A minibinder for bacterial chorismate lyase

The target is bacterial chorismate lyase: MSFLGMSEQRVPRAWLVAPGSLTKRLRRVCPGLLRVEVLAEGWVRADSVVARVLGVPCGVWVWRREVVLRCDAQPYVHAVSFAGRAGVLRLGLQRLGRRPLGEVLFRRGSRCEKKGVLRRFGAHLPGEPWRRWSVFQAHEHRVLLYEDFLAALPLRRA

The starting binder is: MILAEYEITVNGKTFILTIFEENGRIKFEVRLKNPDESVDDDTERIGNDIAIDLYDEFVRRLQ

A model of the two together, with the target as the first chain:
Amino acid sequence: MSFLGMSEQRVPRAWLVAPGSLTKRLRRVCPGLLRVEVLAEGWVRADSVVARVLGVPCGVWVWRREVVLRCDAQPYVHAVSFAGRAGVLRLGLQRLGRRPLGEVLFRRGSRCEKKGVLRRFGAHLPGEPWRRWSVFQAHEHRVLLYEDFLAALPLRRA
Amino acid sequence: MILAEYEITVNGKTFILTIFEENGRIKFEVRLKNPDESVDDDTERIGNDIAIDLYDEFVRRLQ
Repeated sequence: MSFLGMSEQRVPRAWLVAPGSLTKRLRRVCPGLLRVEVLAEGWVRADSVVARVLGVPCGVWVWRREVVLRCDAQPYVHAVSFAGRAGVLRLGLQRLGRRPLGEVLFRRGSRCEKKGVLRRFGAHLPGEPWRRWSVFQAHEHRVLLYEDFLAALPLRRA
Repeated sequence: MILAEYEITVNGKTFILTIFEENGRIKFEVRLKNPDESVDDDTERIGNDIAIDLYDEFVRRLQ
């Protein structure tokens, strides 16, 4: 039924299980140039879910960054990240530009514990892309990341 | 509503796979049992891989 490549059943397993830097793995499967397209970036009020994950009061301002990771013209992953004010300043998240968030989170750092709470979720509704939710800890700051795996993404290798 | 829960031990780390129903859909979540622990990439991959195998088997047995 679905022409969009979302036959709405199989989990993109290779991508859901992939730990570490998604961007690094995307570069492996992109035959062209993997780029970050920034769709939106700014302060928003944290809802209860985001606040709980980040350890901040509900309704405080958090930094939201929305990007698409594209292989040439084909969108592979839509991602949204959230971080609290202190983490944004410490990690330099306002100055990322078109650099992938993983360059900050997975930098071979002698200074940070990059692993904290792991969390994964399956697809929500038919016709929607599979979403992975992850929580990372860099230094003492948490980053919440949502990743939607889009139809153009090769499902074979991660 | 929680449908099943599994413990998965890999390299001394314990993951919790929770299979649950929400909005008429079966979903799953994988987390470390001890949230203060860290895990290397290989251990995380193996844990997630086993979790998906258990999830697939659970869904298959519903038929």

All structures and binding outcomes here are predictions from a modelled interface, not measurements.

The first candidate swaps I to F at position 52, in the binder's helix. With this swap, binding is expected to increase. The starting design has no reliable pose, whereas F52 settles against target V11, R13, L16 and W130. An aromatic ring probably fills this largely nonpolar patch better than isoleucine. This candidate becomes the baseline, the design on which further swaps are made.

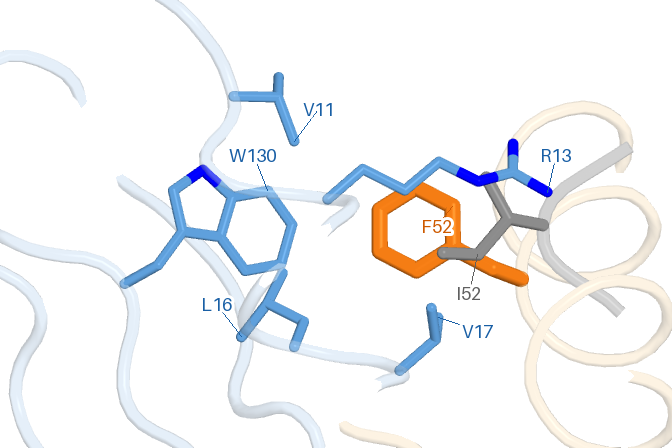
I to F at position 52 beside target V11, R13, L16, V17 and W130, with the old side chain gray, the new one orange and the target blue. Each close-up shows one of several predicted models, with close polar atoms joined by dashes; the description keeps to bonds found in a majority of the models.

Swapping E to L at position 29 and E to S at position 44 leaves a far weaker predicted binder. In the baseline, E29 on the binder's third strand forms a salt bridge with target R120, and helical E44 bridges to target K114 and R119. Without these acids the binder has no dependable placement, which suggests that charge pairing matters, although the two losses cannot be separated.

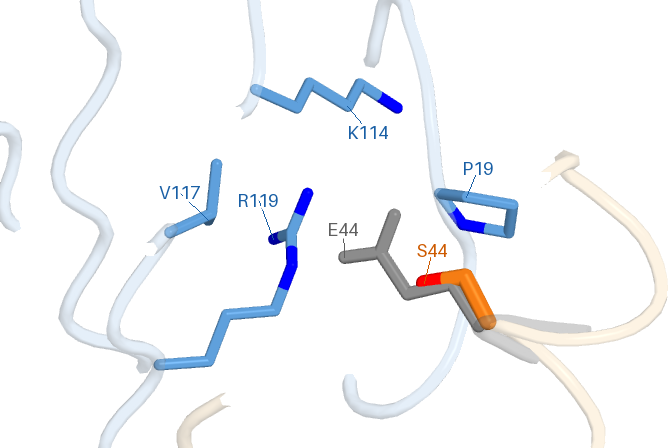
E to S at position 44, overlaid on the baseline pose, with target P19, K114, V117 and R119.

Predicted binding after I to V at position 26 and E to R at position 44 is far weaker, and no convincing complex emerges. Binder I26 shares a backbone hydrogen bond with target A123, which valine could in principle keep. The likelier culprit is arginine, which brings positive charge toward target K114 and R119.

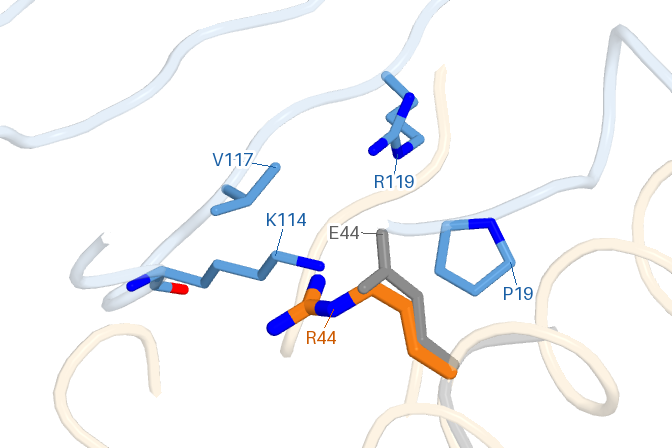
E to R at position 44, overlaid on the baseline pose, with target P19, K114, V117 and R119.

Relative to the baseline, E to K at position 44 with F to Y at position 52 seems to strongly disfavor the modelled complex, leaving its arrangement uncertain. Lysine reverses the charge facing target K114 and R119, while tyrosine adds a hydroxyl to the ring lying against target L16 and W130. Either could contribute.

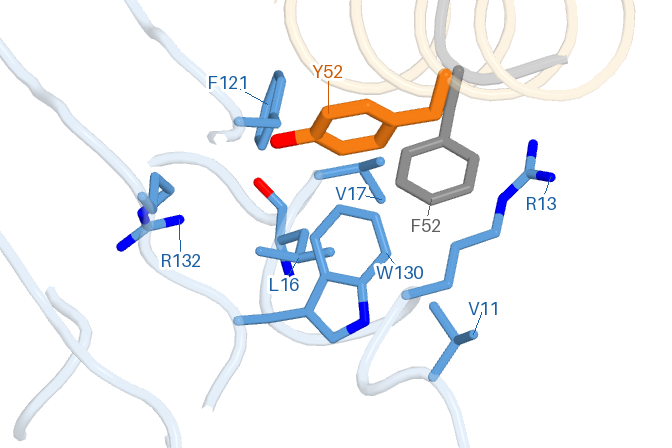
F to Y at position 52, overlaid on the baseline pose, with target V11, R13, L16, V17, F121, W130 and R132.

The predicted effect on affinity of K to Q at position 27 is beneficial. On the binder's third strand, lysine only grazes target G122 and A123, whereas glutamine rests against G122. A neutral amide may sit more comfortably close to the target backbone. Q27 joins the baseline.

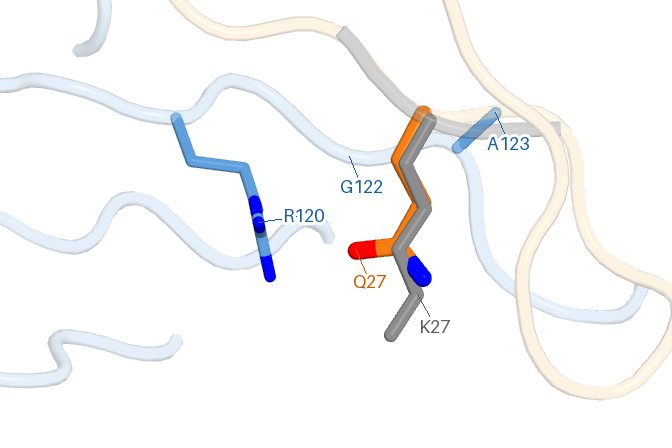
K to Q at position 27, with target R120, G122 and A123.

Once P to Q at position 35 and D to E at position 53 are made, binding is expected to decrease. The binder's loop keeps its backbone hydrogen bond to target G116, and its helix keeps the salt bridge to target R13. Both new residues add packing, and binder R25 gains a hydrogen bond to target A123, so the contacts do not explain the decline.

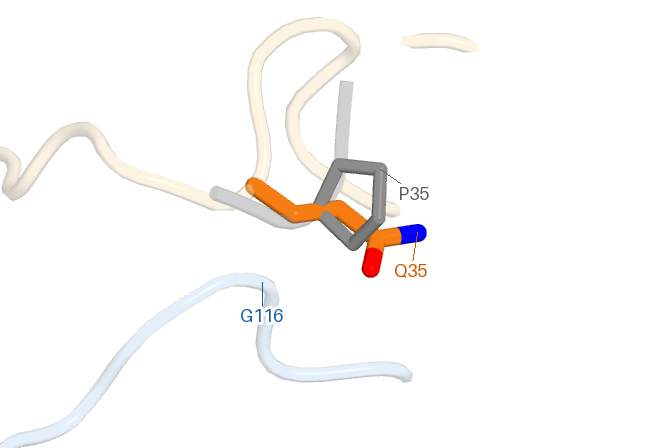
P to Q at position 35, with target G116.

Swapping E to D at position 37 leaves a binder predicted to be about equally good. This loop residue trades glancing contact with target K114 and K115 for a backbone hydrogen bond to G116. The shorter acid brings no clear advantage, and the baseline keeps E37.

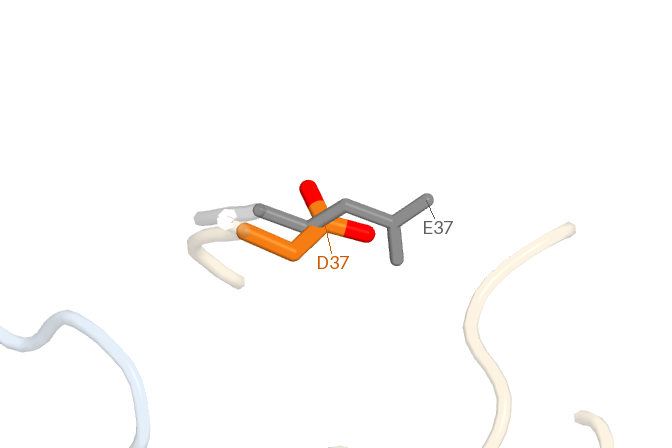
E to D at position 37, with no target residue near enough to draw.

Computed binding after V to Y at position 30 and D to W at position 41 is far weaker, with no trustworthy pose. In the baseline, V30 pairs its backbone with target R119, and helical D41 touches target P19 and forms a salt bridge with K114. Crowding by either large ring, or the lost charge, could be responsible.

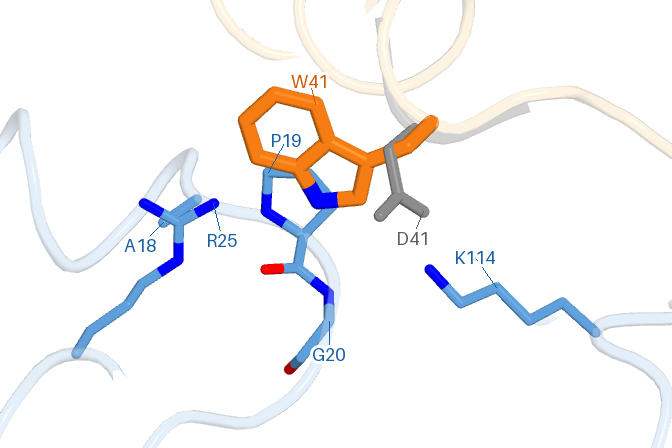
D to W at position 41, overlaid on the baseline pose, with target A18, P19, G20, R25 and K114.

Relative to the baseline, R to K at position 25 with E to D at position 37 seems to leave predicted complex formation about unchanged. On the binder's third strand, K25 keeps the contact with target L125 and adds a salt bridge to E128, while D37 only brushes target E113, K114 and K115. The new bridge may barely repay the cost of shedding water. Neither swap is kept.

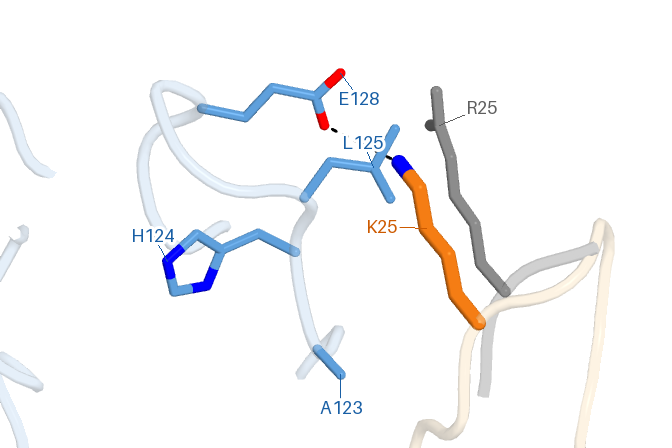
R to K at position 25, with target A123, H124, L125 and E128.

The expected effect on affinity of R to V at position 25 with D to E at position 49 is strongly beneficial. Where arginine lay against target L125, valine meets A123, L125 and P126, a nonpolar stretch that plausibly suits it. Helical E49 preserves the aspartate's contacts with target R13 and V17. Elsewhere, binder N23 reaches target L125, binder Q27 and L32 gain hydrogen bonds to the backbone of target A123 and V117 respectively, and binder R45 no longer lies near the like charge of target R25. Neither swap can be credited alone, and both enter the baseline.

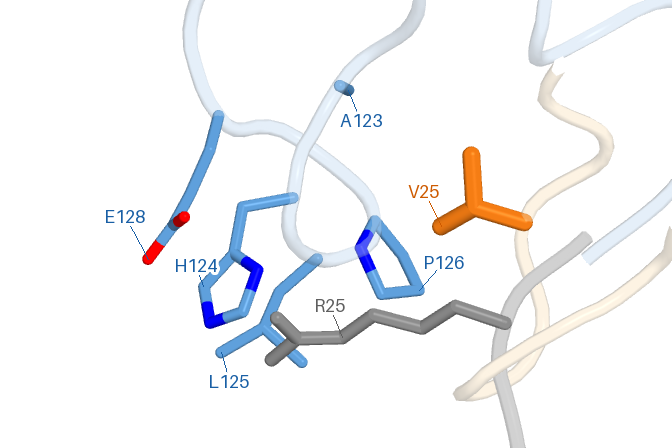
R to V at position 25, with target A123, H124, L125, P126 and E128.

With E to R at position 5, binding is expected to fall below the baseline. Neither residue makes lasting contact with the target from this site on the binder's first strand, so the contacts offer no explanation.

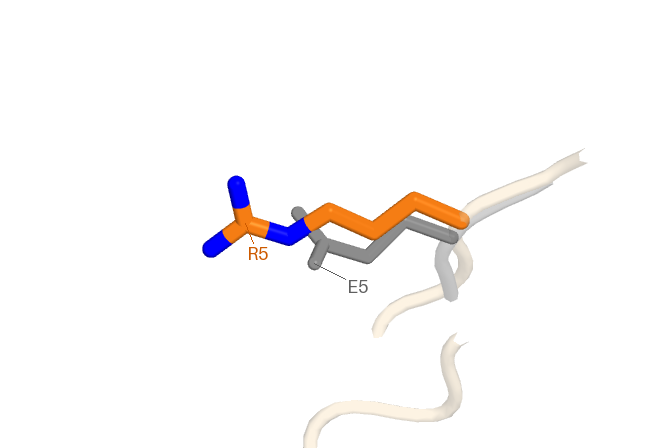
E to R at position 5, with no target residue near enough to draw.

Swapping L to M at position 32 and D to E at position 42 leaves a stronger predicted binder. On the third strand, M32 keeps the backbone hydrogen bond to target V117 and adds packing against G116 and V117, perhaps because its flexible chain follows that surface. Helical position 42 has no steady target contact before or after. The contacts point toward methionine without isolating it, and both swaps are carried forward.

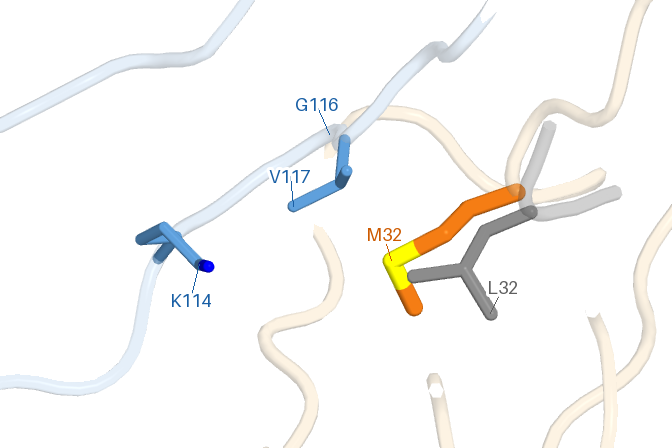
L to M at position 32, with target K114, G116 and V117.

Modelled binding after E to T at position 21 is about the same. This site on the binder's second strand makes no persistent contact with either residue in place. Binder N23 gains a hydrogen bond to target H124, while binder Q27 loses its packing against target G122. The baseline stands.

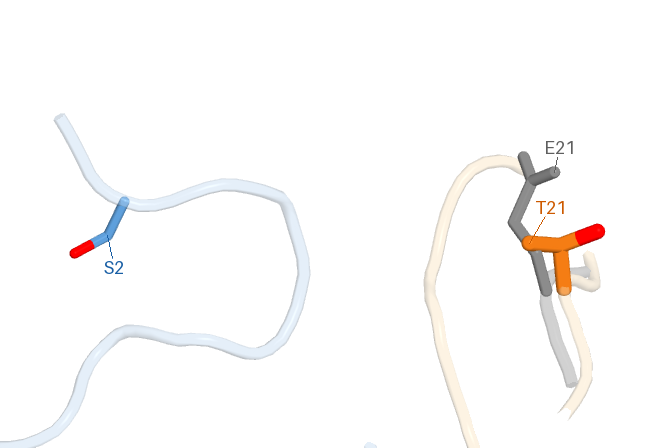
E to T at position 21, with target S2.

Relative to the baseline, D to F at position 41 is predicted to disfavor complex formation. The ring touches more of the target, spanning P19, G20, F106 and K114, but gives up the salt bridge to K114. Charge pairing appears to be worth more here than added surface.

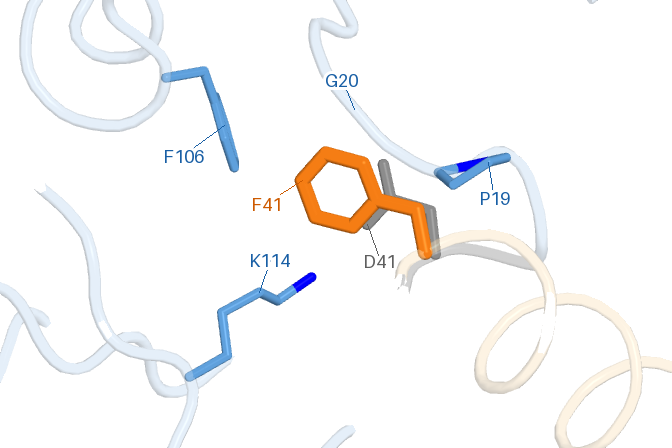
D to F at position 41, with target P19, G20, F106 and K114.

The computed effect on affinity of M to H at position 32 is severely detrimental. Histidine still touches target V117 but loses the backbone hydrogen bond and the packing against G116. Binder E37 also loses its hydrogen bond to target G116, binder V39 its contact with V117, and binder E44 its bridge to R119. The stiffer, more polar ring may unseat this whole region.

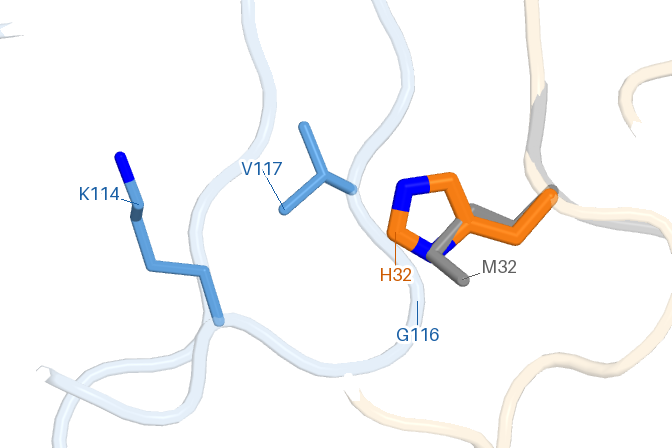
M to H at position 32, with target K114, G116 and V117.

Once E to A at position 44 and Y to H at position 55 are made, binding is expected to drop sharply. Alanine forfeits the salt bridges to target K114 and R119, and histidine scarcely reaches target W130, against which the helical tyrosine rested. Binder V39 also loses contact with target V117. Both swaps may contribute.

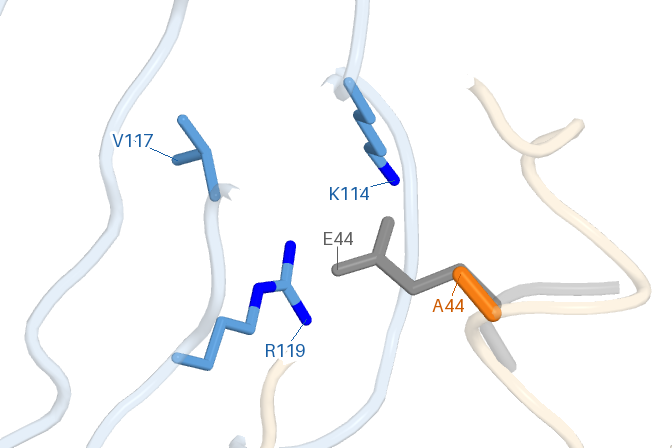
E to A at position 44, with target K114, V117 and R119.

The best design carries V25, Q27, M32, E42, E49 and F52, and is predicted to bind far better than the start, with a confidently modelled interface. Its sequence is: MILAEYEITVNGKTFILTIFEENGVIQFEVRMKNPDESVDDETERIGNEIAFDLYDEFVRRLQ

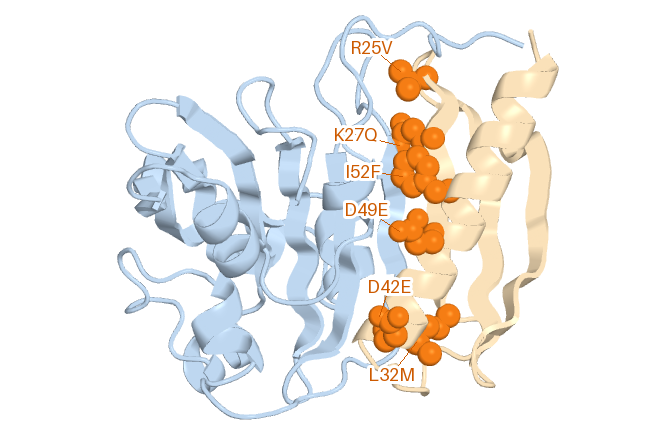
The whole final complex, with the target pale blue, the binder pale orange and side chains that differ from the start as orange spheres.

The predictions favor a binder strand whose backbone at positions 28, 30 and 32 pairs with target F121, R119 and V117. Along it, they favor a compact nonpolar residue at 25, a neutral amide at 27 and a flexible hydrophobic chain at 32, although the gains at 25 and 32 came alongside glutamates at 49 and 42. On the helix, they favor phenylalanine at 52 and the retained tyrosine at 55, both against target W130.

The favored designs also meet the target's basic residues with acids: binder 29 faces target R120, 41 faces K114, 44 faces K114 and R119, and 49, 53 and 56 surround R13. Every candidate that replaces E44 is predicted to bind far worse, though each carries a second swap. The predictions also discourage histidine at 32, arginine at 5 and an aromatic ring in place of the acid at 41.